# Designing a nanobody against a Nif11 domain-containing protein

Target, a Nif11 domain-containing protein from Bacillota: MDIKKSIEELVDKIKNDKELRDNFTKDPVATVEKLLGVDLPEEQINQIVDAIKAKISLDKISSFFQK

Starting nanobody, numbered sequentially along the chain: QVQLVESGGGLVQAGGSLRLSCAVSGRTDNVEVLGWFRQAPGKEREFVAGIYVTWGTAYVADSAKGRFTISRDNAKNSVYLQMDSLKPEDTALYYCAAMEGSSDGYYSYDDAPIYWGQGTQVTVSS

A model of the two together, with the target as the first chain:
Amino acid sequence: MDIKKSIEELVDKIKNDKELRDNFTKDPVATVEKLLGVDLPEEQINQIVDAIKAKISLDKISSFFQK
Amino acid sequence: QVQLVESGGGLVQAGGSLRLSCAVSGRTDNVEVLGWFRQAPGKEREFVAGIYVTWGTAYVADSAKGRFTISRDNAKNSVYLQMDSLKPEDTALYYCAAMEGSSDGYYSYDDAPIYWGQGTQVTVSS
């Protein structure tokens, strides 16, 4: 599994589903665990959560940048 | 709607520092990004810094990287631009701006509503 490609796929799912977005904001670890469907160590889950936050934030700020 | 009022501009010597403040008011619950732009005479307005309000993630334009810092005070509903090591090239009218997001997860970034303040002047002398 390509971790970068998986993060991009998770970001796309979260961005396009209001309930997933709300759940990710409320409990990001649980949301990522459910979406991955695999049992990963907490440290790896936290790294994925941080990458998703960074990608979503960058996408939003990039739109702002272009104003 | 959203109202933005900037303050903290002024005249400063090169190498000096200023801190700009922006008070954000009105219907702010759909604001996703806050930040700063600037416009020098005869030039197009340019991005300086922005912050994604949900997680506090900040981005600073390359021209100001390492010198400017954006921050937010959630309790005061304010955003700040700390400007250090100022250069004459930083002379401009600085605008606070707020960008809304989609209400239902629509991610068309091109048409996101944006609100502007009236600006605060920063003048950096040699």

All structures and binding outcomes here are computed predictions, not laboratory measurements.

## Candidate 1: G105N

Binder G105, in CDR3, only grazes target R21. Should we expect G105N to leave binding intact, or change it?

Result: Predicted binding stays about the same, and the starting design remains the running best. N105 finds no lasting contact, although the backbones of binder S103 and Y109 gain hydrogen bonds to target R21 and K67, respectively. The new side chain probably adds little.

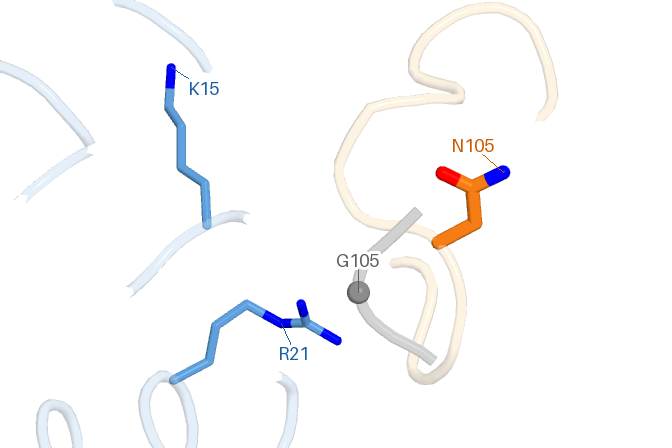
G105N near target K15 and R21, with the old side chain gray, the new one orange and target residues blue. Here and below, any dashes link polar atoms that lie close in one sampled model; the text goes by what most predictions agree on, which may be fewer bonds.

## Candidate 2: W55F, Y106S, Y109N, I114V

In CDR2, W55 rests on target F24, K53 and I56. In CDR3, Y106 has no stable partner, Y109 touches target S63 and makes a backbone hydrogen bond to it, and I114 meets target F64 and K67. Does predicted binding go down after these substitutions?

Result: No, it goes up, and this candidate becomes the running best. F55 keeps the same partners, suggesting that a smaller ring suffices. S106 brushes target R21, N109 hydrogen-bonds to target K60 and through its backbone to K67, and V114 retains only target K67.

Binder G105 and Y107 gain backbone hydrogen bonds to target R21 and K60, respectively, while binder A112 loses its bond to target K67. CDR3 may sit better, but no substitution can be credited alone.

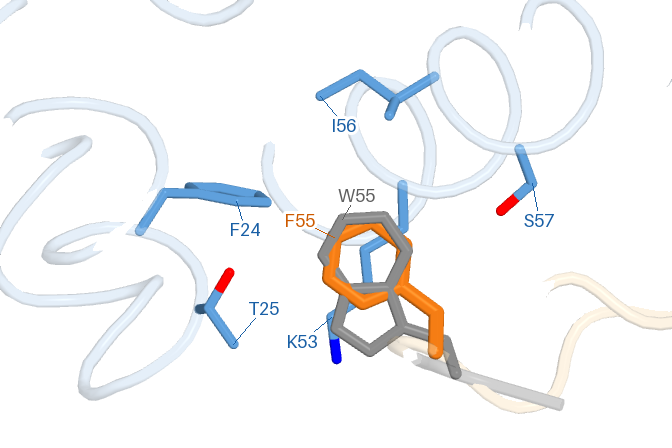
W55F with target F24, T25, K53, I56 and S57.

## Candidate 3: G35K, G50D, Y107M, N109D

G35 (CDR1) skims target F64, and G50 (CDR2) skims target I61 and F64. In CDR3, Y107 lies against target K15, R21 and K60 and hydrogen-bonds to I56 and K60, while N109 bonds to target K60 and K67. Is this variant likely to gain or lose affinity?

Result: It is likely to lose a great deal, and no reliable pose emerges. Charges replacing glycines beside hydrophobic target residues could be responsible, as could losing the tyrosine.

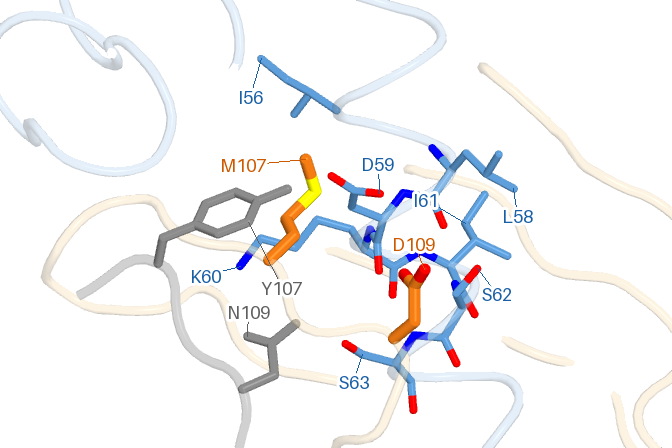
Y107M and N109D overlaid on the earlier pose, near target I56, D59, K60 and S63.

## Candidate 4: F55Y, M99R, Y107W, N109Y

F55 in CDR2 contacts target F24, K53 and I56. In CDR3, M99 contacts target S63, F64 and K67, Y107 reaches target K15, R21, I56 and K60, and N109 bonds to target K60 and K67. What happens to predicted affinity with these substitutions?

Result: It falls, and the nanobody docks differently. Y55 moves to target D50, R99 to target S57, K60 and I61, and Y109 to target K15, R21, I56 and K60. W107 takes over the patch that F55 occupied. The bulkier CDR3 may not fit the earlier arrangement.

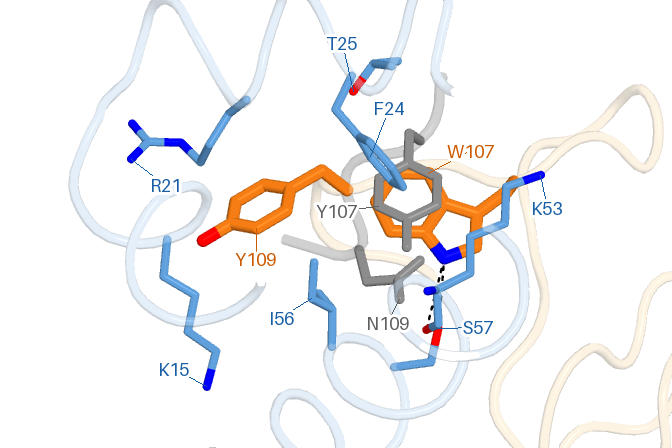
Y107W and N109Y near target K15, R21, F24 and I56, with the old binder overlaid on the new pose.

## Candidate 5: I51F, Y52R, Y59H, N109D

In CDR2, I51 grazes target I61, Y52 covers target I56, S57, K60 and I61, and Y59 meets target S57, L58 and I61. N109 in CDR3 bonds to target K60 and K67. Should we expect these substitutions to preserve binding, or change it?

Result: Predicted binding changes greatly for the worse, and the binder cannot be placed with confidence. Arginine beside target K60 may be repelled, though the other substitutions could also contribute.

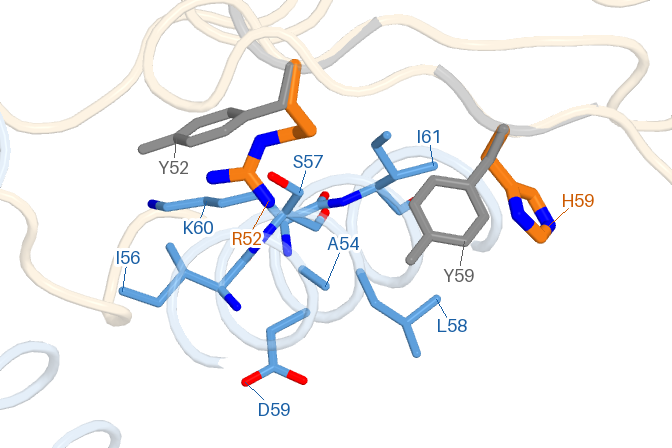
Y52R and Y59H overlaid on the earlier pose, near target S57, L58, K60 and I61.

## Candidate 6: E32F, F55Y

E32 in CDR1 forms a salt bridge with target K60, and F55 in CDR2 sits on target F24, K53 and I56. Does predicted binding go down after this pair of substitutions?

Result: Yes, sharply, with no dependable pose. Phenylalanine cannot pair with lysine's charge, and tyrosine brings a hydroxyl to a largely nonpolar patch. Either could matter.

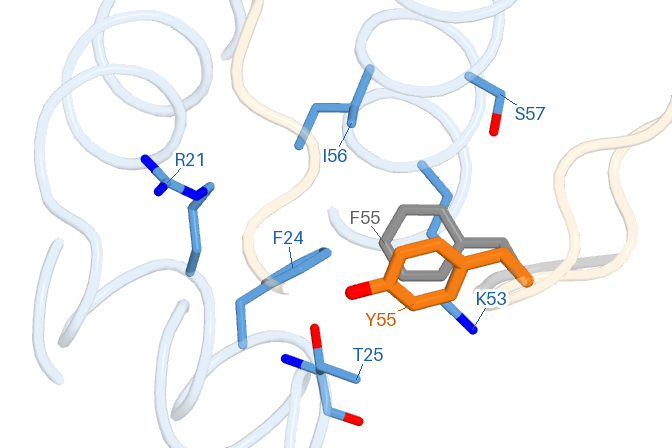
F55Y overlaid on the earlier pose, near target F24, T25, K53 and I56.

## Candidate 7: F55N

Here only binder F55 changes, the CDR2 ring against target F24, K53 and I56. Is the F55N variant likely to gain or lose affinity?

Result: It is likely to lose heavily, and its placement becomes uncertain. Small, polar asparagine probably cannot cover the hydrophobic surface that phenylalanine or tryptophan buries.

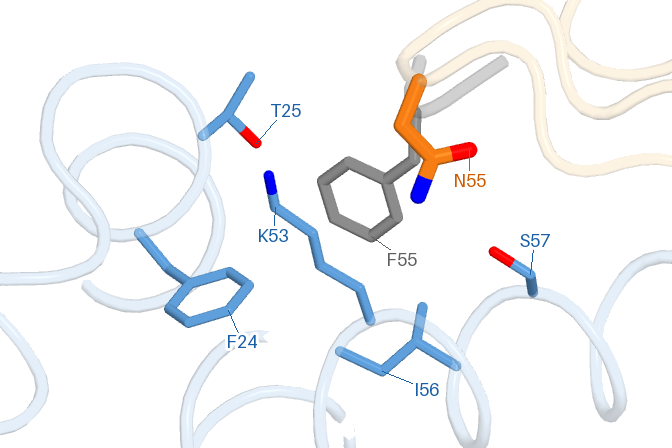
F55N overlaid on the earlier pose, near target F24, K53 and I56.

## Candidate 8: F55K

The same binder ring, resting on target F24, K53 and I56, now gives way to lysine. What happens to predicted affinity?

Result: It falls steeply, again without a trustworthy pose. Lysine is long but has no flat face for packing, and its positive charge is probably unwelcome beside target K53.

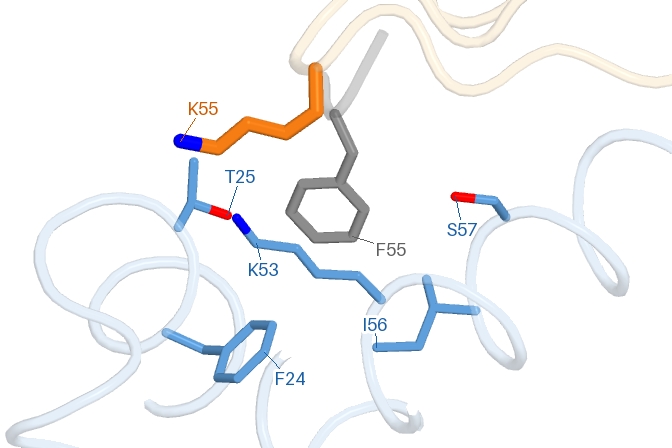
F55K overlaid on the earlier pose, near target F24, K53 and I56.

## Candidate 9: E32T

Binder E32, in CDR1, pairs its negative charge with target K60. Should we expect E32T to leave binding intact, or change it?

Result: Predicted binding becomes far worse, and no convincing complex forms. Threonine is polar but short and neutral, so the salt bridge appears important. Its loss could also explain candidate 6.

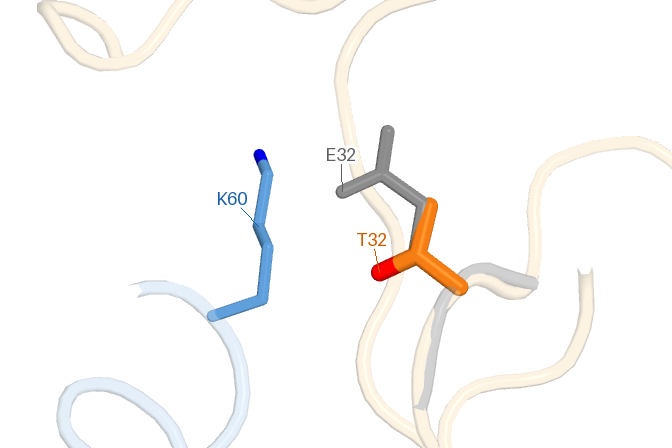
E32T overlaid on the earlier pose, beside target K60.

## Candidate 10: T57V

Binder T57, in CDR2, touches and hydrogen-bonds to target S57. Does predicted binding go down after T57V?

Result: No, it goes up, and T57V joins the running best. Valine gives up the hydrogen bond but stays against target S57, and binder V33 gains contact with target I61. Threonine's bond may not have repaid the cost of taking its hydroxyl out of water.

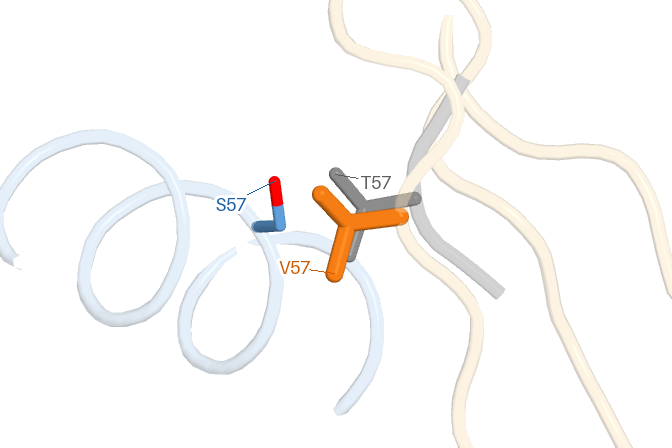
T57V beside target S57.

## Candidate 11: Y52E, M99Q

In the running best, Y52 (CDR2) lies against target S57, K60 and I61, and M99 (CDR3) against target F64. Is this variant likely to gain or lose affinity?

Result: It is likely to lose affinity. E52 forms a salt bridge with target K60 but leaves I61, while Q99 still touches target F64. Among other shifts, binder F55 loses target I56 and binder Y107 loses target D59. The added charge pair apparently does not make up for poorer nonpolar packing.

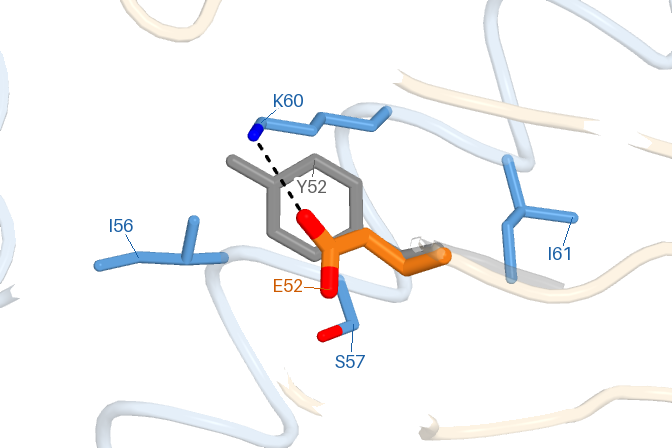
Y52E with target I56, S57, K60 and I61.

## Candidate 12: T54F

Binder T54, in CDR2, leans on target T25. What happens to predicted affinity when T54F is introduced?

Result: It rises, and T54F is carried forward. F54 stays on target T25, which binder F55 now also reaches. Binder E32 and M99 add packing against target K60 and S63, respectively, while binder V33 loses target I61 and binder Y59 loses target L58. The adjacent rings may cover the surface around target T25 more fully.

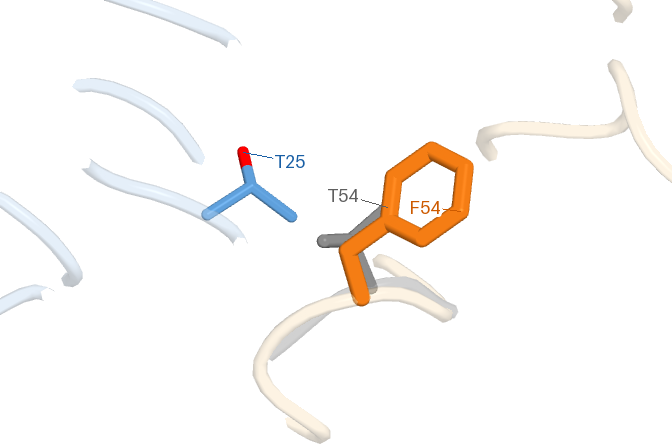
T54F beside target T25.

## Candidate 13: Y59S, S108N

Y59 in CDR2 contacts target I61 and F65, whereas S108 in CDR3 has no lasting target contact. Should we expect these substitutions to preserve binding, or change it?

Result: Predicted binding changes for the better, and both enter the running best. S59 keeps only target I61, N108 stays unengaged, and binder V33 regains target I61. A smaller residue at binder position 59 might let the target helix settle closer, but the contacts do not establish which substitution helps.

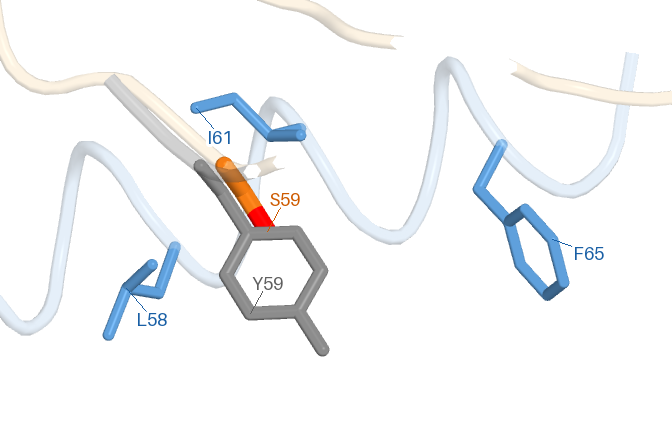
Y59S with target L58, I61 and F65.

## Candidate 14: A58K

Binder A58, in CDR2, makes only glancing contact with target I61. Does predicted binding go down after A58K?

Result: No, it stays about level, and the substitution is not kept. K58 merely brushes target L58 and I61. Binder Y52 gains target I61, while binder F55 loses target I56. The lysine probably points mostly into solvent, where charge is easily tolerated.

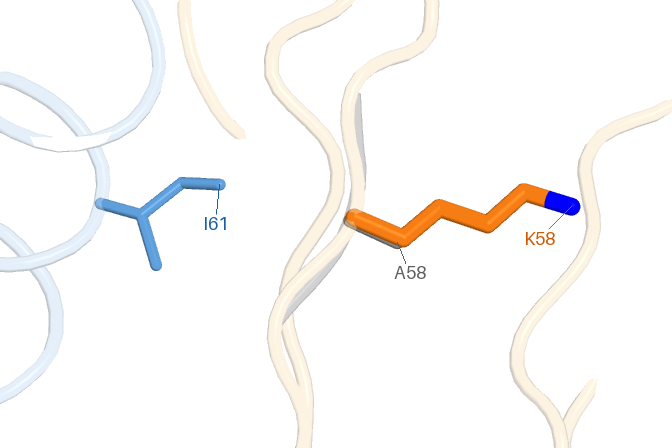
A58K beside target I61.

## Candidate 15: G50D

Binder G50, in CDR2, scarcely reaches target I61 and F64. Is the G50D variant likely to gain or lose affinity?

Result: It is likely to lose a great deal. The aspartate presses against both target residues and, despite some new CDR3 contacts, binder V33 loses target I61 and binder F47 loses target F64. Glycine probably leaves room for these hydrophobic side chains, whereas aspartate crowds them and buries a charge.

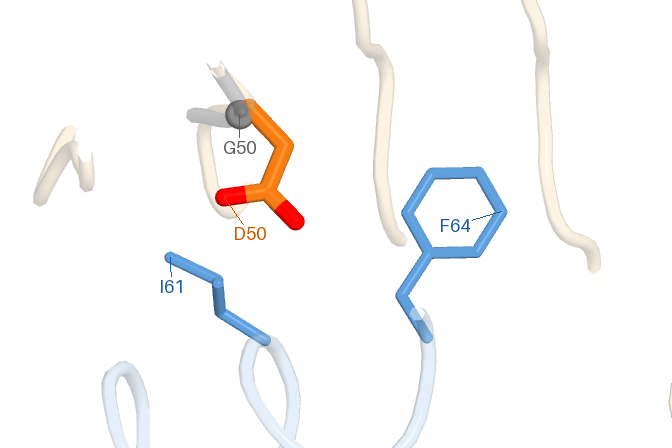
G50D with target I61 and F64.

## Candidate 16: L34D, I51F, A58Y, Y107V

L34 (CDR1) grazes target F64, while I51 and A58 (CDR2) graze target I61. Y107 (CDR3) spans target K15, R21, I56, D59 and K60, hydrogen-bonding to D59 and K60. What happens to predicted affinity with these substitutions?

Result: It falls steeply. D34, F51 and Y58 remain marginal to the interface, and V107 holds no lasting contact. Binder F54 and N109 also lose packing against target T25 and K60, respectively. Losing the tyrosine's reach is a plausible cause, although aspartate at position 34 could also disturb the nanobody's core.

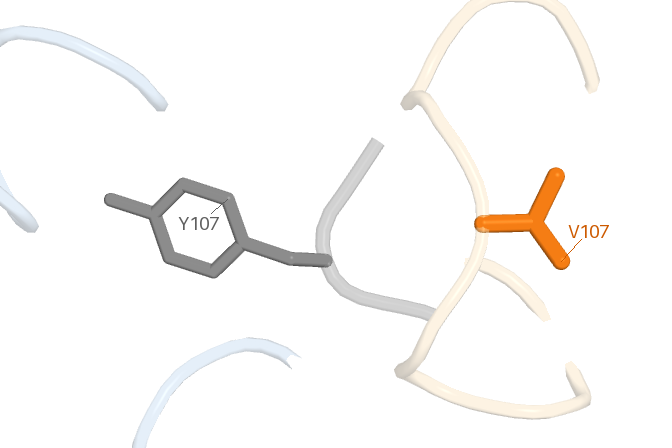
Y107V with the old binder overlaid on the new pose and no target residue near enough to draw.

## Candidate 17: G50S, V57I

In CDR2, G50 lightly touches target I61 and F64, and V57 rests on target S57. Should we expect these substitutions to leave binding intact, or change it?

Result: Predicted binding becomes far worse. S50 meets target F64, and I57 spreads across target K53, A54, S57 and L58. However, binder E32, V33 and F55 lose packing against target K60, I61 and I56, respectively. Extra bulk at either position may prop the surfaces apart.

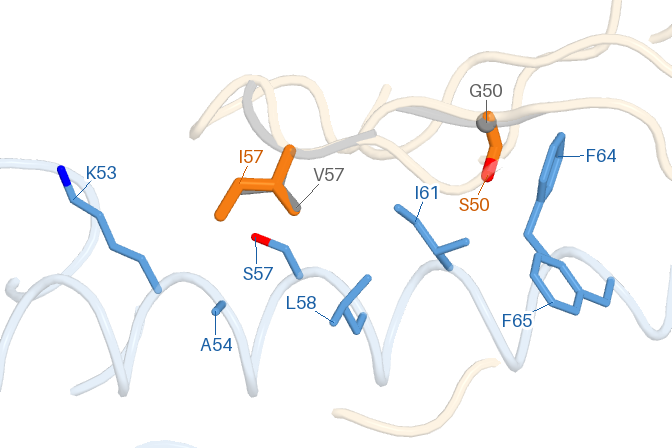
V57I and G50S with target K53, A54, S57, L58, I61 and F64.

## What this target wants from a binder

The best design overall is candidate 13: QVQLVESGGGLVQAGGSLRLSCAVSGRTDNVEVLGWFRQAPGKEREFVAGIYVFFGVASVADSAKGRFTISRDNAKNSVYLQMDSLKPEDTALYYCAAMEGSSDGSYNNDDAPVYWGQGTQVTVSS

It carries T54F, W55F, T57V, Y59S, Y106S, S108N, Y109N and I114V. Its interface is modelled with confidence, and its predicted binding is far better than the starting design's.

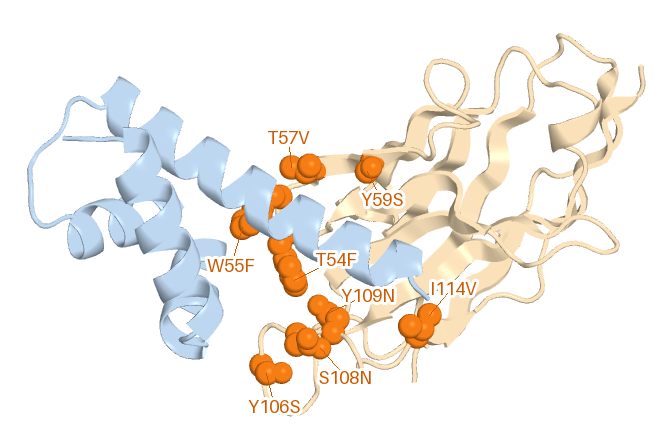
The final complex, with the target pale blue, the binder pale orange and side chains that differ from the start as orange spheres.

The predictions favor aromatic rings at binder positions 54 and 55, covering target F24, T25, K53 and I56, and a compact valine at binder position 57. Around target K60, they favor the binder's E32 salt bridge and retain its Y52, Y107 and hydrogen-bonding N109, although these last positions are only changed alongside others.

Binder V33, F37, F47, A97 and M99 form a nonpolar bed for target I61, F64 and F65, with binder G50 apparently leaving space for that helix. Serine suffices at binder position 59, and the CDR3 backbone hydrogen-bonds to target R21 and K67.

The predictions argue against removing the charge at binder position 32, replacing the ring at 55 with a polar or charged side chain, or filling the space at 50. They also caution against chasing a new contact that displaces existing packing.